The target is cytochrome c oxidase subunit 6b from Schistosoma: MVSYDEFKDKCRESMETGDFEWMEVVPYDSRFPNTNQTPKCVQNFVDFQRCKRVYGEEYKACNYFMRTAQLLCPSSWIEKWEKEVENNMFPYKI

The starting design is a 64-residue minibinder: SPPNEEEIFQIIHALLEIYGVEPTIDEGLEIEDLIDELAEKRYSKKETIKRILKFVRKLYRRRQ

The site is mostly helical. The binder's first helix runs past target Y4, F7, M15, Y64 and L71, its second meets target Y55 and the stretch from K60 to R67, and its third rests against target F20, E21 and M23. None of these binders has been made or tested, so every structure and outcome is a prediction. Each round mutates the working design, the best so far, and is compared with it.

In round 1, is the pair E5R and E22K beneficial, detrimental or neutral? Neutral, by prediction. The binder's first helix gives up the salt bridge from E5 to target R67, while K22, in the following loop, forms one with target D47. The loss and gain may cancel, or neither may matter much. The starting design stays.

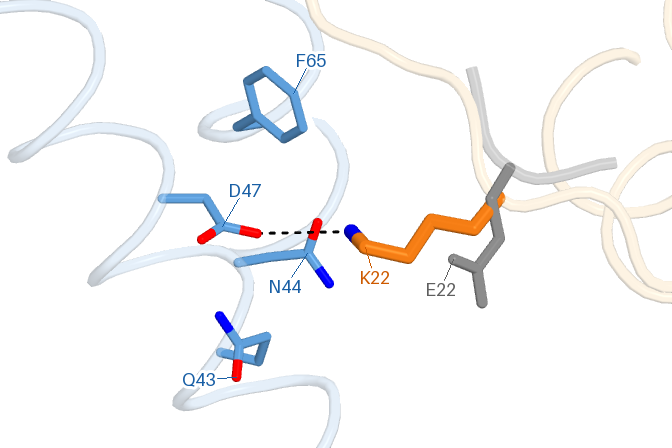
E22K, with the old side chain in gray, the new one in orange, and target Q43, N44, D47 and F65 in blue. Each close-up shows one of several predicted models, with close polar atoms joined by dashes; a bond that most other predictions lack is treated as absent in the text.

Does the binder hold the target better with Q10I in round 2? No, predicted binding is about the same. Glutamine at this first-helix position lies against target L71, whereas isoleucine meets target Y4, F7 and Y28. The new aromatic neighbors bring no clear advantage, and the mutation is dropped.

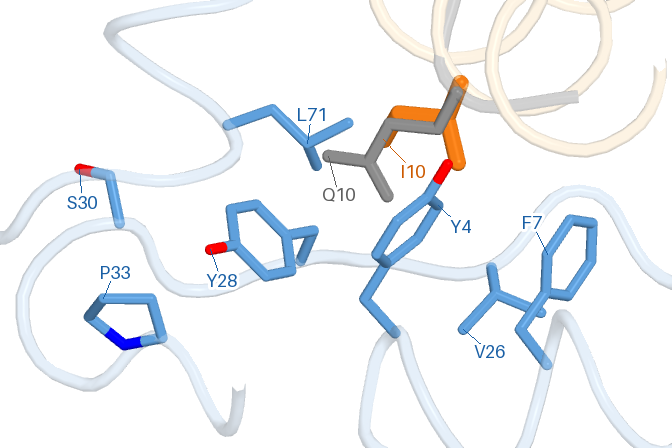
Q10I among target Y4, F7, Y28 and L71.

Should we expect G28D to boost binding in round 3? No, expect a steep decline. Binder G28, in the second helix, only grazes target A61 and Y64. The variant cannot be placed reliably on the target, so its contacts are unknown, but burying a carboxylate against this largely nonpolar patch is probably costly. Glycine stays.

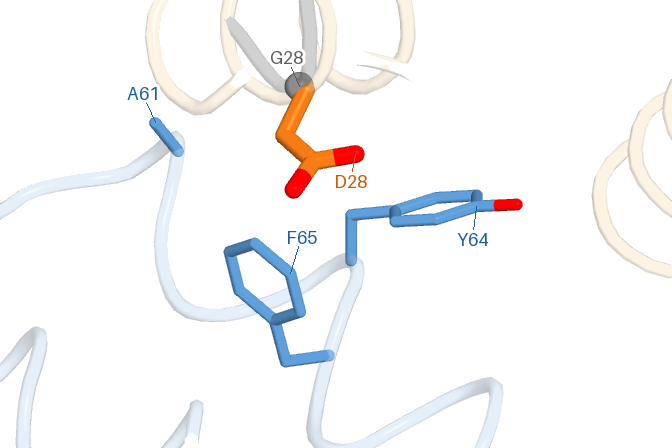
G28D laid onto the earlier design's pose, beside target A61, Y64 and F65.

Round 4 combines F9D and Q10V: beneficial, detrimental or neutral? Strongly detrimental, in the prediction. Binder F9, in the first helix, nestles against target Y64, R67, T68 and L71, and binder Q10 also touches L71. The double mutant has no dependable binding geometry and is discarded. Replacing a well-packed ring with a small charged group is a plausible cause, though this round cannot separate the mutations.

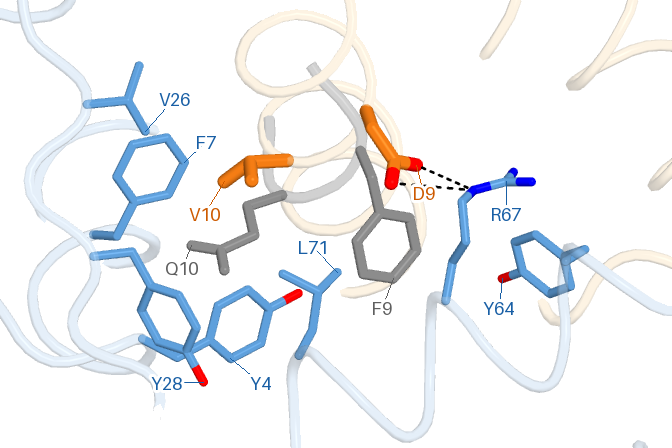
F9D and Q10V with target Y4, F7, Y64, R67 and L71.

Is binding better with E32I in round 5? No, it is predicted to be far worse. Binder E32, in the second helix, lies along target K60, N63, Y64 and R67, with a hydrogen bond to the Y64 backbone and a salt bridge to R67. Isoleucine keeps much of the packing but neither polar link. Binder I35 also leaves R67, and a new bridge to that arginine from binder E6 apparently cannot compensate. Glutamate stays.

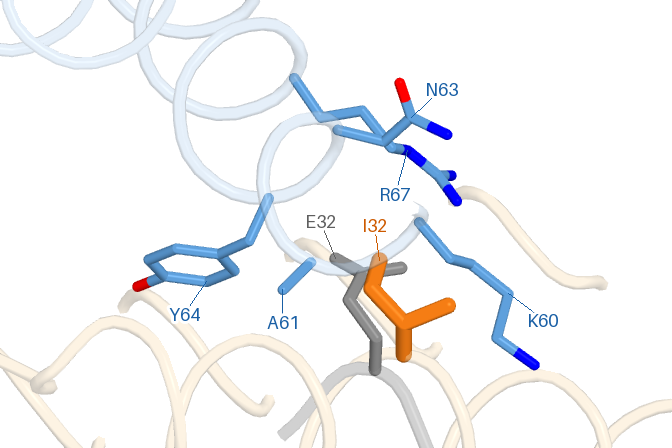
E32I with target K60, N63, Y64 and R67.

Should F9I with D26L be expected to strengthen binding in round 6? No, expect a large drop. Isoleucine at binder position 9 still reaches target Y64 and R67 but loses T68 and L71, although binder H13 picks up target L72. Position 26, in the second helix, only skims target Y59 before and after. The contacts suggest that isoleucine underfills the ring's space, but D26L may share the blame. Neither is kept.

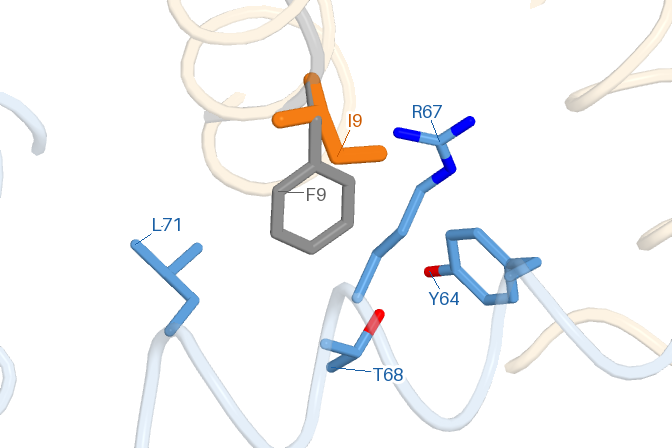
F9I against target Y64, R67, T68 and L71.

Which label fits E32Q in round 7: beneficial, detrimental or neutral? Detrimental, as modelled. Glutamine touches target A61 and Y64 but lacks glutamate's bridge to R67 and its backbone hydrogen bond. Nearby contacts rearrange too: binder I25 trades target F65 for R50 and C51, and binder P23 leaves target Y64. Since the two side chains are similar in size, the charge seems to help seat this helix. The mutation is dropped.

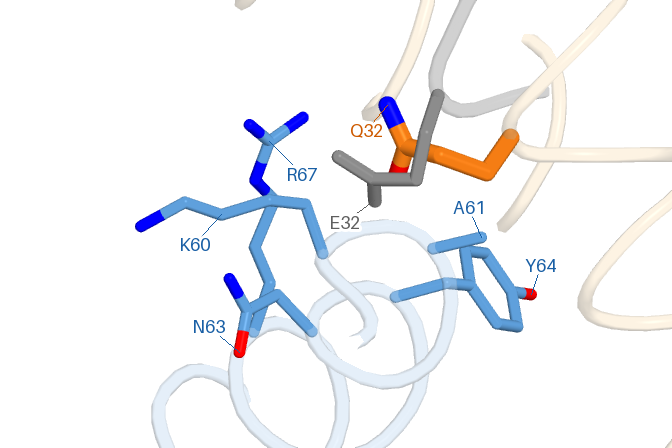
E32Q with target K60, A61, Y64 and R67.

Does Q10E make the binder bind better in round 8? No, the prediction is about the same. Glutamine's contact with target L71 disappears, and glutamate merely brushes target Y28. That contact therefore seems to contribute little, and the working design is unchanged.

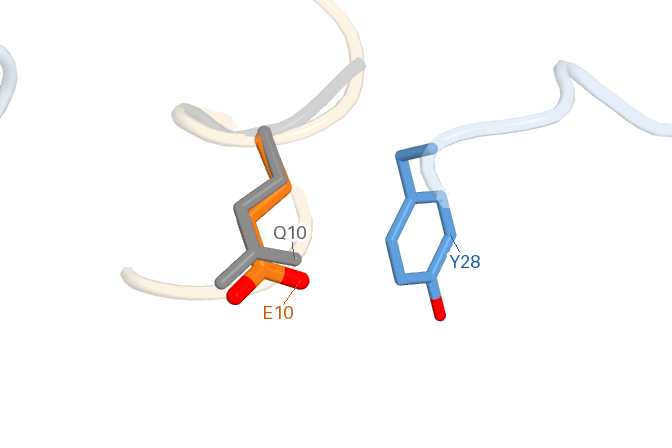
Q10E near target Y28, with the old binder laid onto the new pose.

Should we expect a boost from F9N in round 9? No, expect much weaker binding. With asparagine in place of the ring that spans target Y64, R67, T68 and L71, no trustworthy arrangement of the complex emerges. This mutation comes alone, so it isolates position 9, where a small polar side chain presumably cannot replace broad hydrophobic packing. F9 stays.

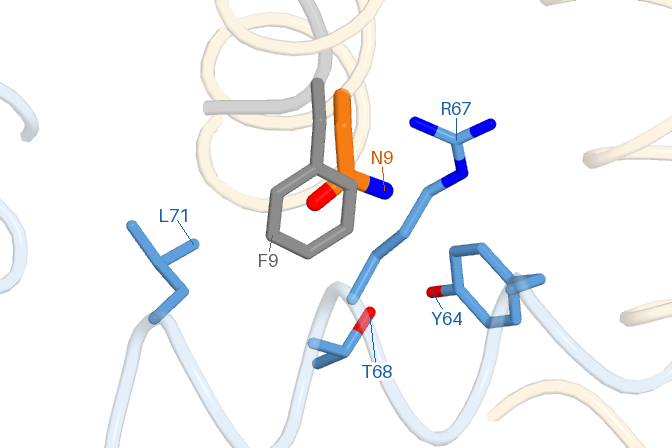
F9N with target Y64, R67, T68 and L71.

In round 10, is G28M beneficial, detrimental or neutral? Beneficial, by prediction. Where glycine hardly reaches the target, methionine settles against A61, Y64 and F65. Binder I25 moves from target F65 to Y59 and A61, binder Q10 gains target F7, and binder E32 lets go of target Y64. A flexible nonpolar side chain probably fills space that glycine leaves empty and aspartate suits poorly. G28M enters the working design.

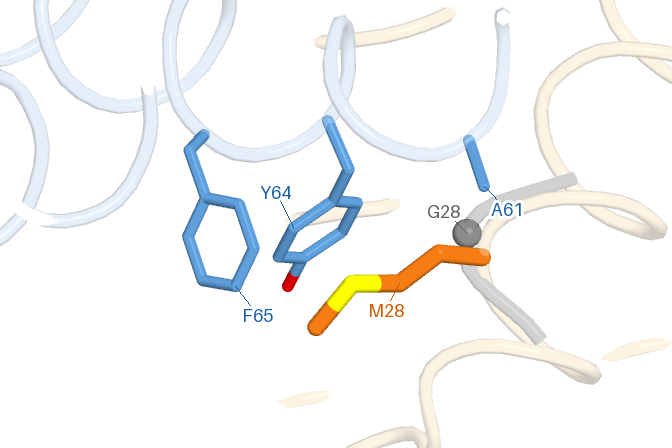
G28M with target A61, Y64 and F65.

Does the binder do better with I11Y and E32S in round 11? No, modelled binding is about the same. In the first helix, Y11 keeps isoleucine's contact with target M23 but loses F7. Binder S32 touches only target K60, without the R67 bridge. The binder shifts, and its Q10 packing and H13 hydrogen bond with target Y4 are lost. The contacts do not explain why losing E32 is tolerated here; M28, Y11 or the shift might compensate. Neither mutation is kept.

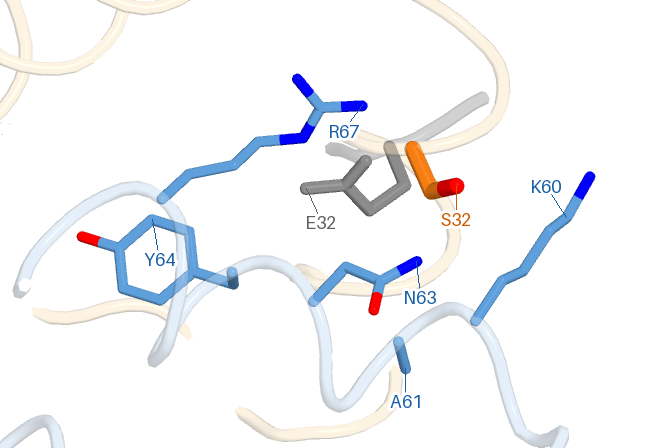
E32S with target K60, N63, Y64 and R67.

Are Q10M and D33N likely to boost binding in round 12? No, expect no change. Methionine adds target L71 to glutamine's contacts with Y4 and F7. In the second helix, N33 replaces a salt bridge to target K60 with a hydrogen bond. These may be small or offsetting effects, and the working design stands.

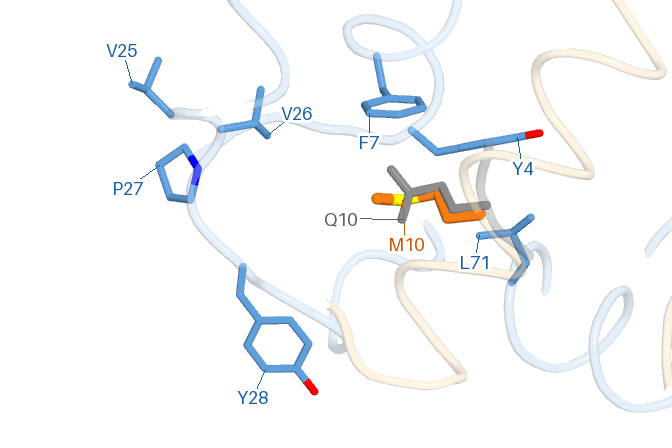
Q10M among target Y4, F7, Y28 and L71.

Round 13 pairs Q10R with I49A: beneficial, detrimental or neutral? Beneficial, as computed. The long arginine keeps glutamine's contacts with target Y4 and F7 and extends to Y28 and L71. In the third helix, alanine touches target F20 and M23 just as isoleucine does. Binder K45 gains a backbone hydrogen bond to target E24, binder K46 meets target F20, and binder E6 hydrogen-bonds to target S30. The smaller residue may let the third helix sit more snugly, but credit belongs to the pair. Both are carried forward.

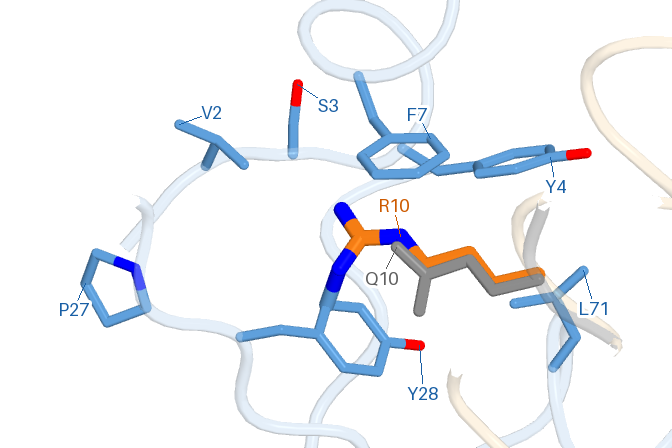
Q10R among target Y4, F7, Y28 and L71.

Is the target bound better with E32H in round 14? No, far worse, in the prediction. Binder E32 now rests on target K60 and N63 and bridges to R67, while the histidine variant finds no convincing placement. A bulky, mostly neutral ring may fit badly between these basic residues, where a small serine could avoid crowding. Glutamate stays.

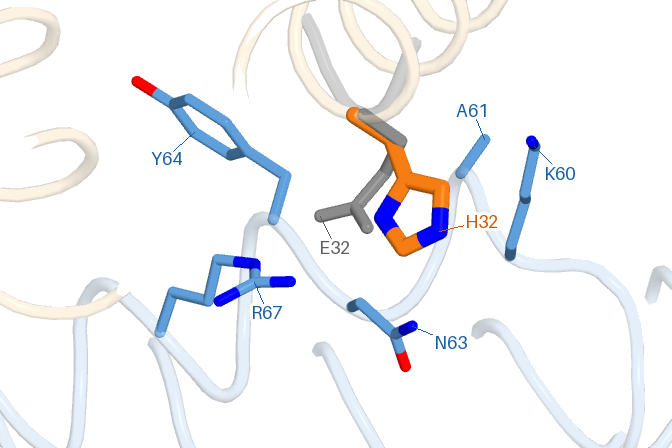
E32H laid onto the earlier design's pose, with target K60, N63, Y64 and R67.

Should we expect M28F to improve binding in round 15? No, expect little difference. Phenylalanine covers target A61, Y64 and F65, as methionine does. Binder L29 gains target Y59, while binder I25 loses target Y55 and binder D36 loses its bridge to target K60. The patch seems to accept either large nonpolar side chain, and M28 remains.

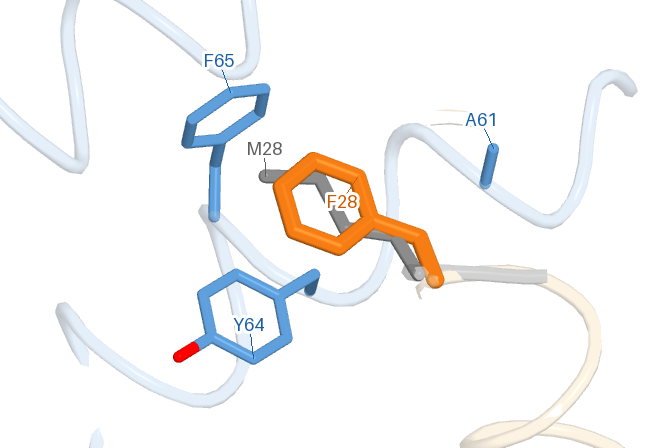
M28F against target A61, Y64 and F65.

Which label suits I18Y with Y19W in round 16: beneficial, detrimental or neutral? Detrimental, by prediction. At the end of the first helix, binder I18 fits against target C11, R12 and M15; tyrosine loses C11, which binder A14 picks up while giving up its packing against target Y4. Tryptophan at 19 meets only target M15, as tyrosine does. The extra bulk may disturb the fit, though neither mutation is isolated. Both are dropped.

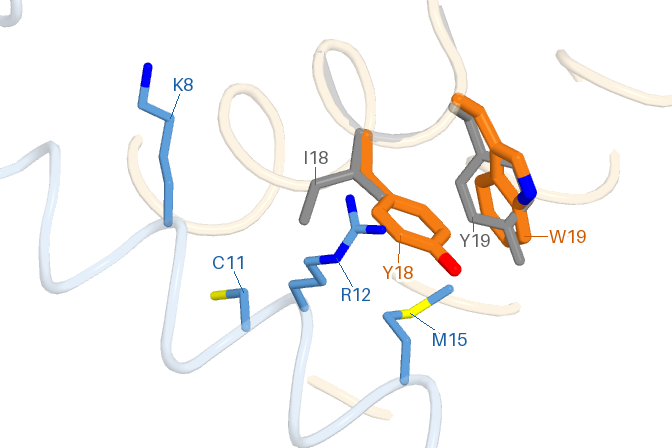
I18Y and Y19W with target K8, C11, R12 and M15.

Does R10M give better binding in round 17? No, it is predicted to be about the same. Methionine touches target Y4, F7, Y28 and L71, just as arginine does, and binder S44 and K46 gain contacts with target E24. A positive charge at position 10 therefore appears unnecessary, but with no improvement, R10 stays.

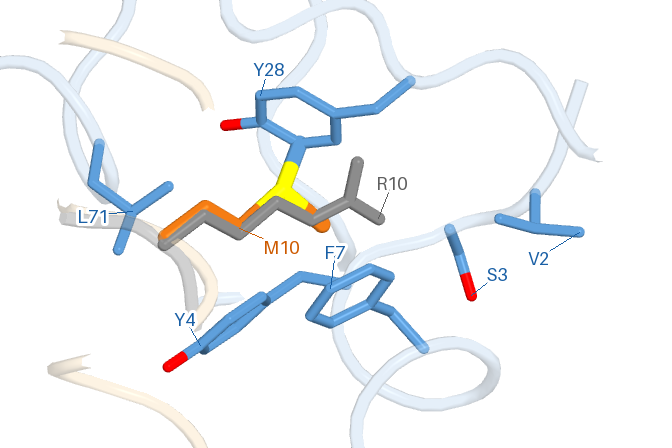
R10M among target Y4, F7, Y28 and L71.

Should we expect a boost from S1H and A14I in round 18? No, expect a decline. At the binder's tip, S1 scarcely meets target E24, and histidine makes no lasting contact. Binder A14, in the first helix, sits against target Y4 and F7 and hydrogen-bonds to Y4 through its backbone. Isoleucine keeps only the Y4 packing, and binder R10 loses both of those rings. The branched side chain may wedge the helix away, though it is not tried alone. Neither mutation is kept.

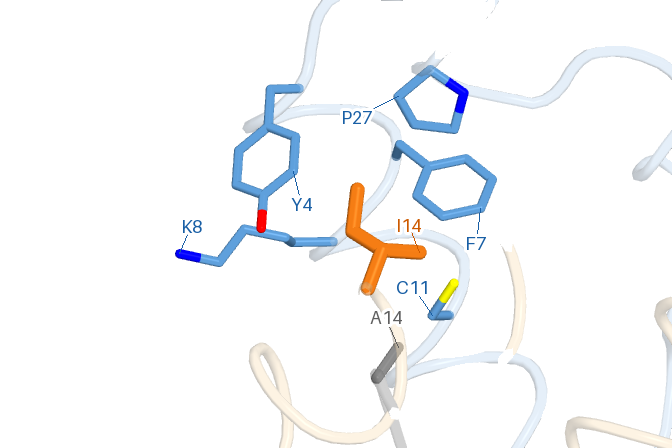
A14I with target Y4, F7, K8 and C11.

In round 19, is K46S beneficial, detrimental or neutral? Beneficial, as modelled. In the third helix, serine preserves lysine's packing against target F20 and E21 and its backbone hydrogen bond to E24, while the salt bridge to E21 becomes a hydrogen bond. The contacts alone do not explain the gain, though a short side chain may cost less to hold still than a long, flexible one. K46S is kept.

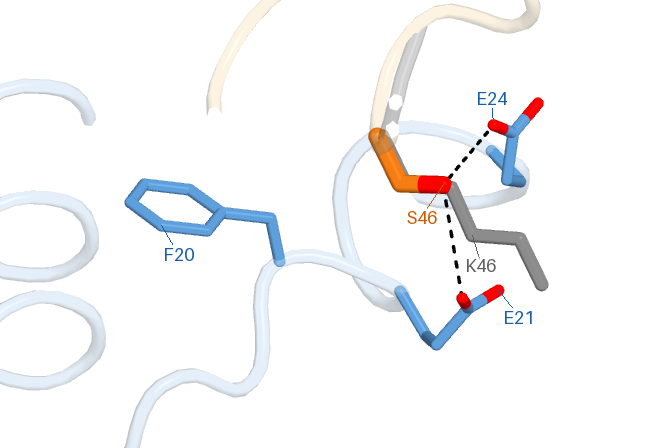
K46S with target F20, E21 and E24.

The best design overall carries Q10R, G28M, K46S and I49A, and is predicted to bind far better than the start, with a confidently modelled interface: SPPNEEEIFRIIHALLEIYGVEPTIDEMLEIEDLIDELAEKRYSKSETAKRILKFVRKLYRRRQ

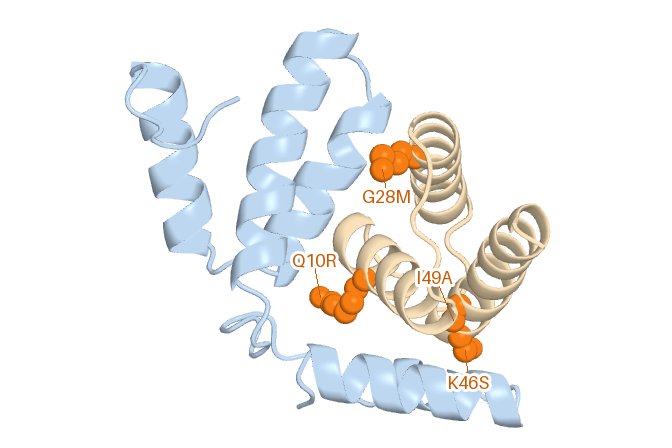
The final complex, with the target in pale blue, the binder in pale orange, and side chains that differ from the start as orange spheres.

Against this target, the predictions favor large nonpolar side chains around target Y64. Binder position 9 does best with phenylalanine, which also reaches target R67 and T68, and position 28 with methionine or phenylalanine, which also reach target A61 and F65. Small polar or acidic residues are best avoided at both. Nearby, binder position 32 favors glutamate paired with target R67. Isoleucine, glutamine and histidine all weaken predicted binding, while serine is tolerated in its one appearance, alongside I11Y in a shifted binder.

Along the first helix, the predictions favor keeping A14 small against target Y4 and F7, and keeping I18 and Y19 against target M15, although the evidence against more bulk comes from paired mutations. Binder position 10 is permissive, accepting nonpolar, acidic and basic side chains. On the third helix, the favored combination is compact: serine at 46, hydrogen-bonding to target E21, and alanine at 49 against target F20 and M23, the latter supported only together with Q10R.